# Reading a minibinder's interface with a Sphingomonas ABM domain-containing protein

The target, an ABM domain-containing protein from Sphingomonas: MTDTPTILIYAKYHIQPGDVEAFRDVALRMAHAARLRDGCVFLDVTEEVGAAGTFRLIEAWRDQAALSAHLSTPDFQSVFEEAGKLGIIDRQADAYSISGRATLDMPS

The starting minibinder, 94 residues long: SPFERKVARAKQALRDAIRAVREGDEDEAAFLFFVVFMQSGPEAFKQAAPYFAEFANPEGDHPAAFEGLIELGREQVAKLEEELEEELRRRGLR

Modelled complex:
């Protein structure tokens, strides 16, 4: 059974062209590390079609304890530090406390 | 003044986090400190990480962890305020 999230994180990054390949690698390693944590409901890494160097990380966490445990790991800290050394032109990050999830039944 | 707005948001987030601690809303407090330190960048977050580890541990010293986060948060806001004052001084606005 999939955990119900109570925290949603949306982060958008616009990366200098010369650092796009490195950032893609860093973002994928962040996703792998997070997905191994108990209480990670999902983490998606996306690139914007037609806008090279624009990335989005969208994460859902069961609770604050799960998120805090992830944030305290050397894996997270190493990847976050590496990302900080790259040429980030712009960054937008928001964290949402959410009260519920409803799955929509969509016709096939 | 994007930098002025950044400083104002950081100050507000810290005030809200401290209030949450005082009200005993530990999950809300930890969430708000996460917001504070993610905005501060990797070096500041690295300093805060041990306190997040204490909160994630059910047997951790949560009061001490929040005291540590409050102290670090005040240091970060003070650094941002100093940077803003220096910027205004360079521009001749102070």
């Amino acid at each position: 059974m999939t955990d119900t999230p109570t925290i949603l994180i949306y982060a958008k990054y616009h990366i200098q062209p010369g650092d796009v390949e490195a950032f893609r690698d860093v973002a994928l390693r962040m996703a792998h590390a997070a997905r191994l944590r108990d209480g990670c409901v999902f983490l998606d890494v996306t690139e914007e079609v037609g806008a090279a160097g624009t990335f989005r990380l969208i994460e859902a966490w069961r609770d604050q304890a799960a998120l805090s445990a992830h944030l305290s790991t050397p894996d997270f800290q190493s990847v976050f530090e590496e990302a900080g050394k790259l040429g980030i032109i712009d960054r937008q990050a928001d964290a949402y406390s959410i009260s519920g999830r409803a799955t929509l039944d969509m016709p096939s | 003044s994007p930098f002025e707005r950044k400083v104002a948001r950081a100050k507000q987030a810290l005030r809200d986090a401290i209030r949450a601690v005082r009200e005993g809303d530990e999950d809300e407090a930890a969430f708000l400190f996460f917001v504070v330190f993610m905005q501060s960048g990797p070096e500041a977050f690295k300093q805060a990480a041990p306190y997040f580890a204490e909160f994630a541990n059910p047997e951790g010293d949560h009061p001490a962890a929040f005291e540590g986060l409050i102290e670090l948060g005040r240091e970060q806001v003070a650094k941002l305020e100093e940077e803003l004052e220096e910027e205004l001084r360079r521009r001749g606005l102070r």

The site spans a helical stretch of the target, from Q64 to G84, and neighboring strands. The target's I7, I9, L67, L71, F76, F80 and A95 offer nonpolar surface, while its Q64, S68, Q77 and E81 supply polar groups. The starting binder meets this site with its second and third helices.

Every structure and binding effect described here is computed, not measured. Each variant is built on the current lead, the best design so far, and compared with it.

## The nonpolar surface and its edges

Q: The binder's F45, on helix 3, rests against the target's L71, F76 and F80. What does adding a hydroxyl with F45->Y do?

A: Predicted binding is reduced. The variant has no reliable modelled placement, so contacts cannot explain the loss, though a hydroxyl may be poorly accommodated among these nonpolar groups.

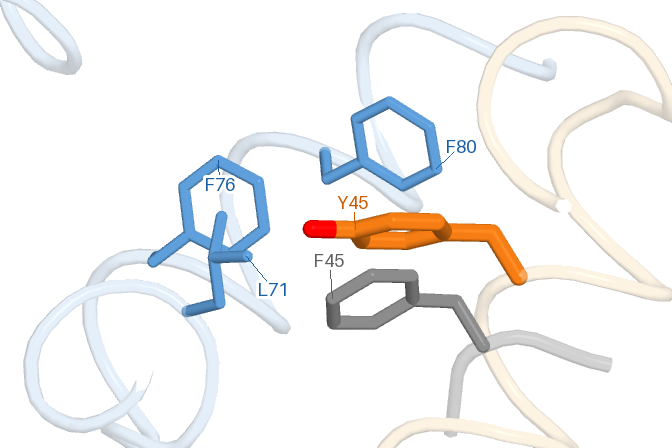
F45->Y beside the target's L71, F76 and F80, with the old side chain gray, the new one orange and target residues blue. Here and below, any dashes link polar atoms that lie close in one sampled model; the description keeps to bonds found in a majority of the models.

Q: The binder's F34, on helix 2, touches the target's I9, L67, L71 and A95, while P42 on helix 3 meets the target's F80 and E81. How does F34->V/P42->I fare?

A: Predicted binding is essentially unchanged. V34 reaches only the target's L71, and I42 keeps proline's partners. The ring at 34 may contribute less than its contacts suggest.

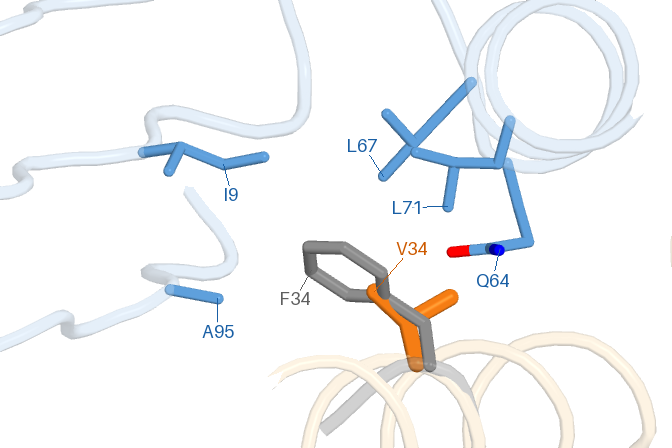
F34->V among the target's I9, L67, L71 and A95.

Q: On binder helix 3, F52 lies against the target's S68, and A53 grazes the target's S72. What follows from F52->Q/A53->Q?

A: Predicted affinity stays about level. Q52 hydrogen-bonds to the target's S68, Q53 brushes its A69 and S72, and the binder's A49 backbone bonds to that same S72. The polar contacts may offset the lost ring.

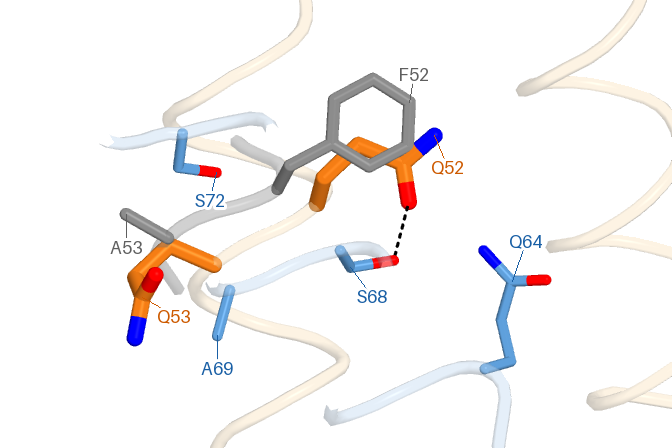
F52->Q/A53->Q near the target's S68, A69 and S72.

Q: What if F34->G removes the binder side chain that touches the target's I9, L67, L71 and A95?

A: This is expected neither to help nor to hurt. Glycine makes no lasting target contact, which suggests that phenylalanine here adds little to the starting design.

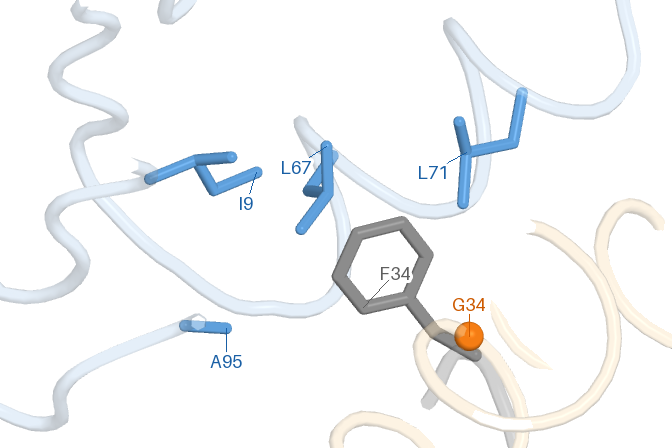
F34->G with the target's I9, L67, L71 and A95.

Q: The binder's F34 faces that same patch, and A56 on helix 3 sits against the target's S68 and A69. What does F34->Y/A56->N do?

A: Predicted affinity is lower. No dependable bound arrangement emerges, so there are no contacts to interpret, and neither change can be blamed alone.

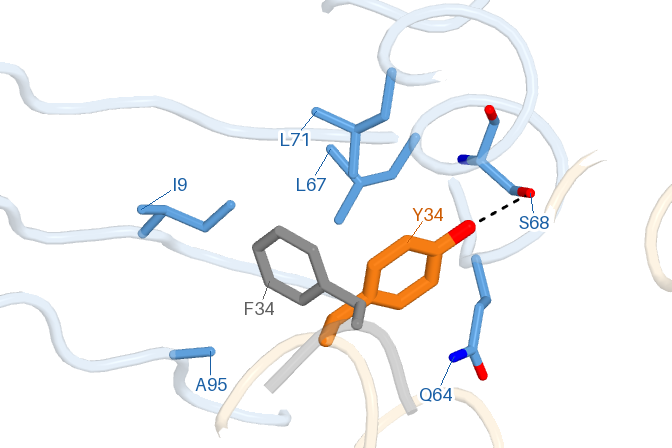
F34->Y near the target's I9, L67, L71 and A95.

Q: The binder's F31, on helix 2, leans on the target's strand residues I7 and A95. How does the larger ring of F31->W fare?

A: It is expected to hurt. The binder's placement becomes uncertain, so crowding against the strands is only a possible explanation.

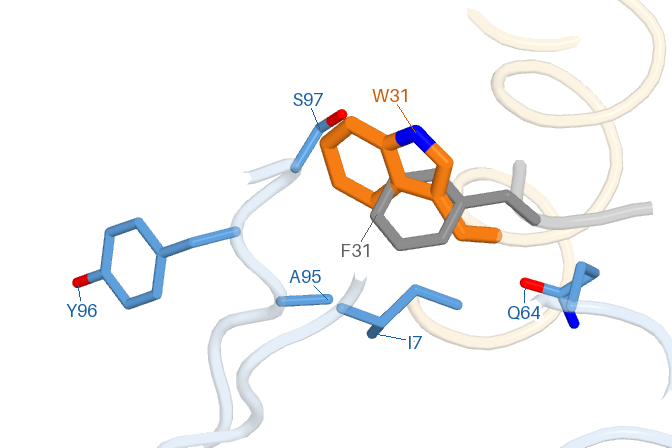
F31->W beside the target's I7, A95 and Y96.

Q: Where the binder's F45 meets the target's L71, F76 and F80, what happens with F45->M?

A: Predicted binding is greatly improved, and this variant becomes the current lead. M45 touches the target's L71 and F80. Elsewhere, the binder's A30 backbone bonds to the target's Q64, and its A49 and F52 reach the target's S72 and L71, respectively. A flexible nonpolar chain may let the helix settle better than either aromatic ring does.

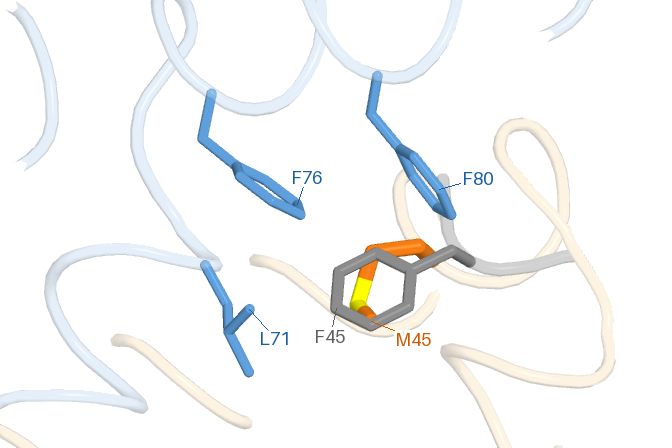
F45->M against the target's L71, F76 and F80.

## Along the target's helical face

Q: The binder's loop residue G41 skims the target's F80, and its F52 now contacts the target's S68 and L71. What comes of G41->N/F52->L?

A: Predicted affinity is much lower. L52 keeps the ring's partners, but N41 has no stable target contact. The binder also loses the A30 bond to the target's Q64 and F55's contact with the target's A65. Either a loop that needs glycine or poorer packing by leucine could be responsible.

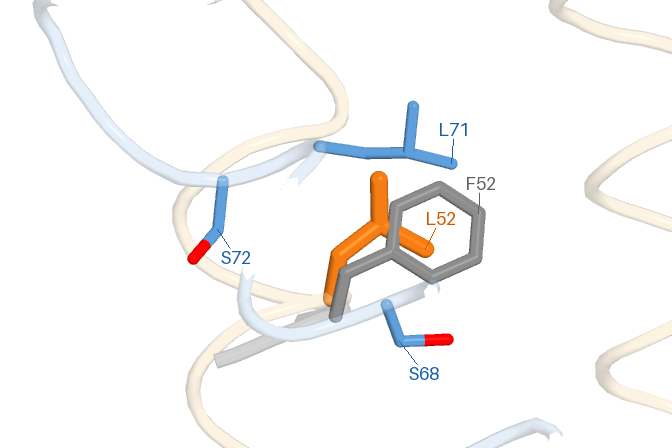
F52->L by the target's S68, L71 and S72.

Q: The binder's A49, on helix 3, sits against the target's S72. What does the long, charged side chain of A49->R bring?

A: The change reduces predicted binding. Yet R49 bonds to the target's S72 backbone and touches its Q77, the binder's P42 and K46 also engage Q77, and its M38 reaches the target's F76. These added contacts do not explain the loss.

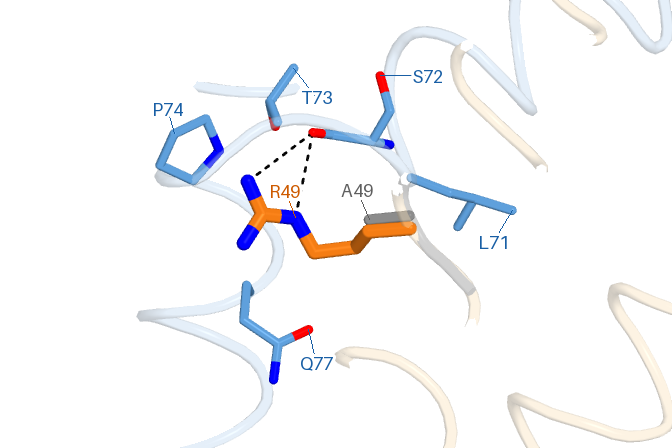
A49->R near the target's L71, S72 and Q77.

Q: Farther along helix 3, the binder's F55 covers the target's Q64 and A65. How does F55->L compare?

A: There is little difference in predicted binding. L55 has no persistent target contact, and the binder's A49 leaves the target's S72. The target's Q64 trades its bond to the binder's A30 backbone for one to the F31 backbone. The ring at 55 appears dispensable.

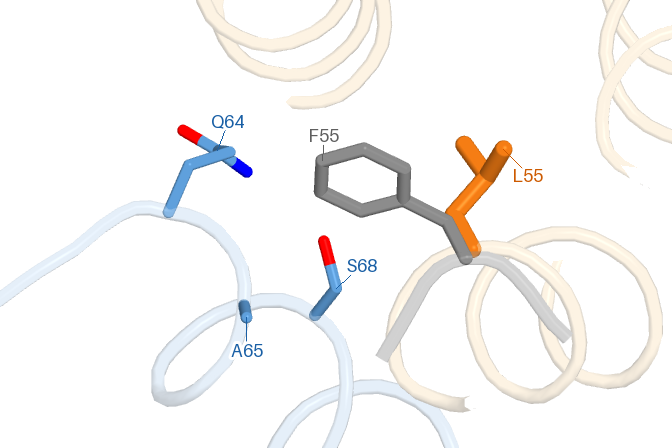
F55->L beside the target's Q64, A65 and S68.

## The strands and the polar rim

Q: In the current lead, the binder's F31 rests on the target's A95 and Y96. What does trimming it with F31->A do?

A: Predicted affinity is higher, so A31 joins M45 in the current lead. Alanine only grazes the target's I7, I9, L67 and A95, but the binder shifts. Its D27 now hydrogen-bonds to the target's T6 and touches I7 and D63. The binder's A30, M45 and A49 give up their links to the target's Q64, L71 and S72, respectively, in A30's case the backbone bond. Since tryptophan was expected to hurt, bulk at 31 probably obstructs a more favorable seating.

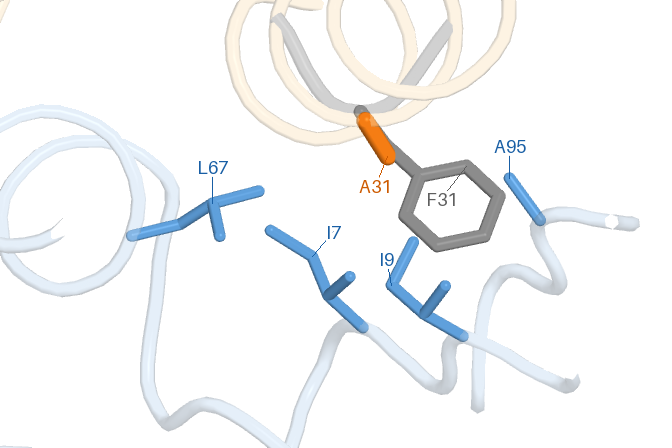
F31->A near the target's I7, I9, L67 and A95, with the old binder laid onto the new pose.

Q: The binder's F52 contacts the target's S68 and L71, while its F55 touches the target's Q64 and bonds to it through the backbone. What about F52->L/F55->P?

A: Predicted binding is sharply reduced, and no trustworthy placement is found. Proline lacks a backbone NH and may distort helix 3, but its effect cannot be separated from leucine's.

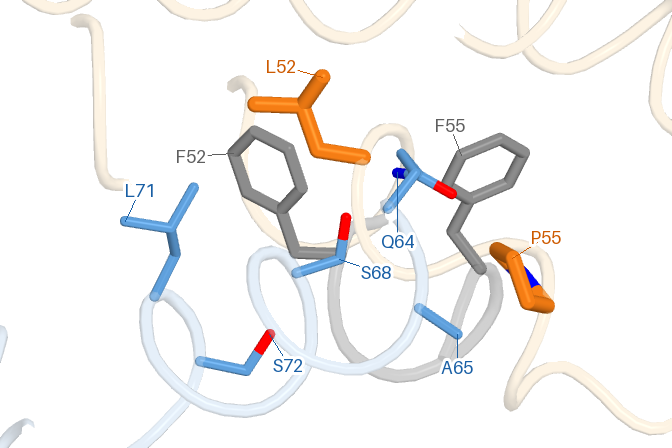
F52->L/F55->P alongside the target's Q64, S68 and L71.

Q: On helix 3, the binder's K46 forms a salt bridge with the target's E81 and a backbone bond to its Q77. The binder's A56 meets the target's S68 and A69. How does K46->S/A56->D fare?

A: The pair is expected to hurt. S46 keeps the backbone bond without the salt bridge, D56 touches only the target's A69, and the binder's F55 loses its bond to the target's Q64. The missing charge pair or the cost of partly burying aspartate could account for this.

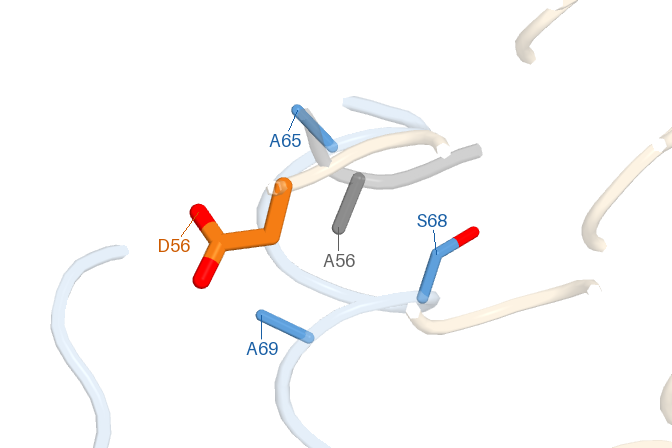
A56->D next to the target's A65, S68 and A69.

Q: The binder's P2, on helix 1, has no regular partner on the target. What does P2->Y do?

A: It leaves predicted affinity about the same and is not carried forward. Y2 touches the target's D90, the binder's R5 forms a salt bridge with that aspartate, and its R9 bonds to the target's R91 backbone. Such contacts may be too exposed to water to add much.

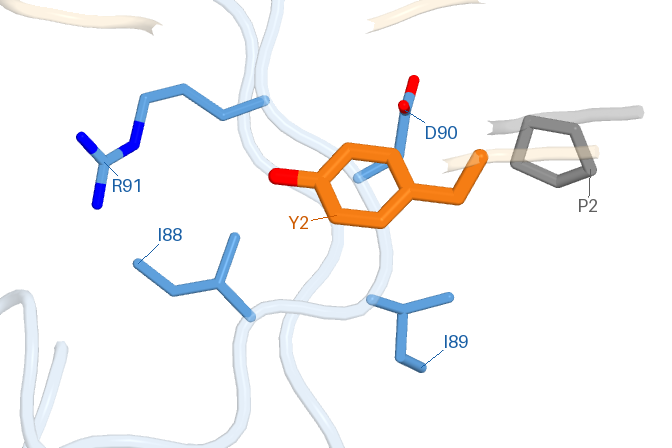
P2->Y near the target's D90 and R91.

Q: With the binder's K46 engaging the target's Q77 and E81, and its F52 on the target's S68 and L71, what results from K46->H/F52->L?

A: Predicted binding is reduced. H46 retains only the backbone bond, while L52 keeps the ring's partners. The binder's R9 gains a bond to the target's R91 backbone, and its M38 reaches the target's A11. The lost salt bridge and the lost ring are both plausible causes.

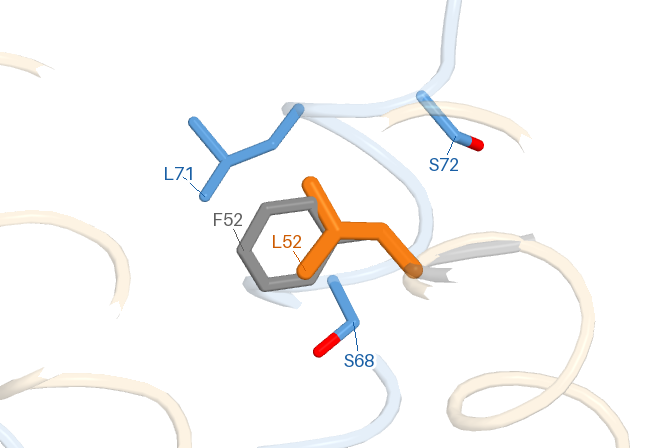
F52->L with the target's S68, L71 and S72.

## Where helix 2 meets the strands

Q: The binder's F34 now lies among the target's I9, L67, L71 and F76, and its F55 still touches and bonds to the target's Q64. What does F34->Y/F55->L do?

A: Predicted binding is improved, and both changes enter the current lead. Y34 keeps those nonpolar partners and adds a hydrogen bond to the target's E59. L55 keeps the backbone bond, and the binder's A31 settles onto the target's I7.

The bond to E59 is a plausible reason, as F55->L alone was neutral earlier, but neither change is isolated in this background. Tyrosine's earlier, poorer showing could reflect its pairing with A56->N or the absence of M45 and A31.

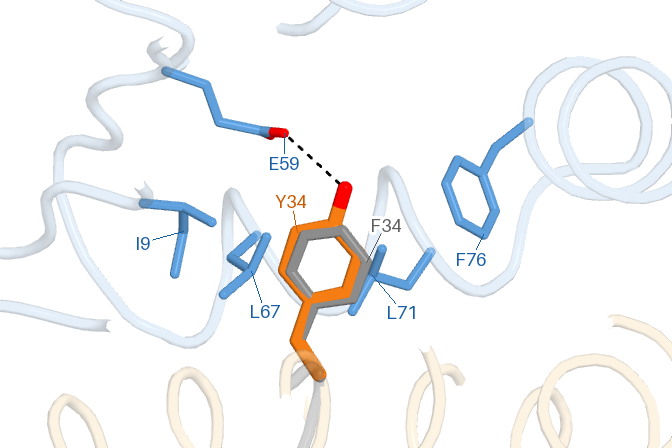
F34->Y among the target's I9, E59, L67, L71 and F76.

Q: On helix 2, the binder's D27 bonds to the target's T6 and to the backbone of Q64, and touches I7 and D63. The binder's A31 also meets the target's I7. What happens when D27->E/A31->I enlarges both?

A: Predicted affinity is lower. E27 keeps the T6 bond and touches the target's I7 and Q64, but loses the backbone bond, while I31 contacts the target's I7 and A95. The binder's E26 loses hold of Q64, and its Y34 no longer presses against the target's E59. Added bulk at either position may unseat helix 2.

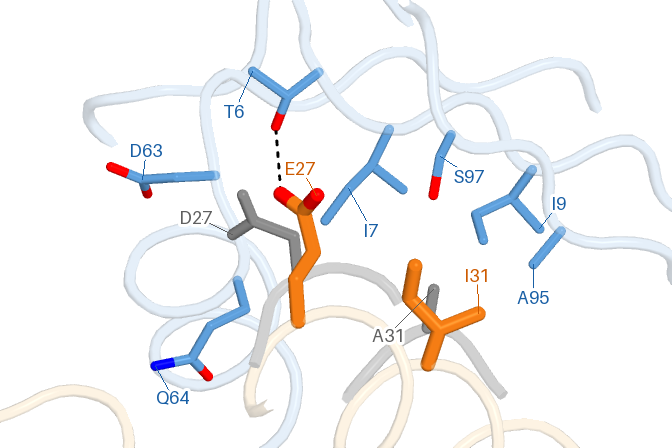
D27->E/A31->I near the target's T6, I7, D63, Q64 and A95.

## What the target wants

The best design overall carries F31->A/F34->Y/F45->M/F55->L. Its predicted binding is greatly improved over the start, and its interface is modelled with confidence.

Its sequence: SPFERKVARAKQALRDAIRAVREGDEDEAAALFYVVFMQSGPEAMKQAAPYFAELANPEGDHPAAFEGLIELGREQVAKLEEELEEELRRRGLR

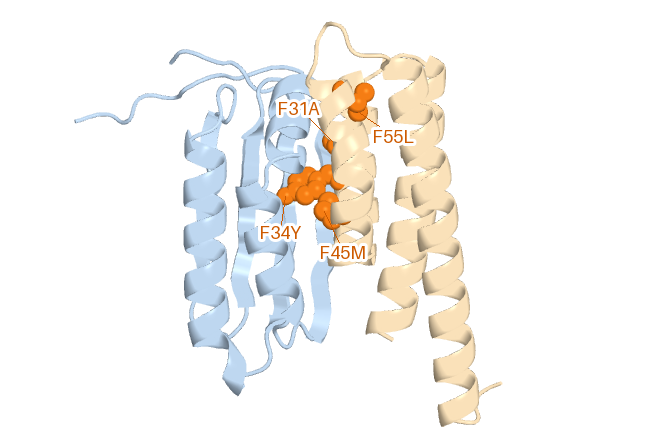
The whole final complex, with the target pale blue, the binder pale orange and side chains that differ from the start as orange spheres.

The predictions most clearly favor flexible, nonpolar methionine at binder position 45, against the target's F76 and F80, and small alanine at 31, beside the target's I7. With those in place, they appear to favor tyrosine at 34, whose ring fits the nonpolar patch while its hydroxyl can reach the target's E59.

Around this core, the binder's E26 and D27 hold the target's Q64 and T6 through hydrogen bonds. Its R9, V35, M38 and Q39 line the target's strand from D90 to D94, and its F52 and A56 cover the helix around the target's S68. Binder position 55 bonds through its backbone and accepts leucine.

The predictions disfavor aromatic rings at binder positions 31 and 45 and arginine at 49. More tentatively, because these changes came only in pairs, they favor keeping the binder's D27, G41, K46 and A56, and avoiding leucine at 52 and proline at 55. Overall, they favor side chains that let the helices seat well, and extra contacts alone do not ensure higher predicted affinity.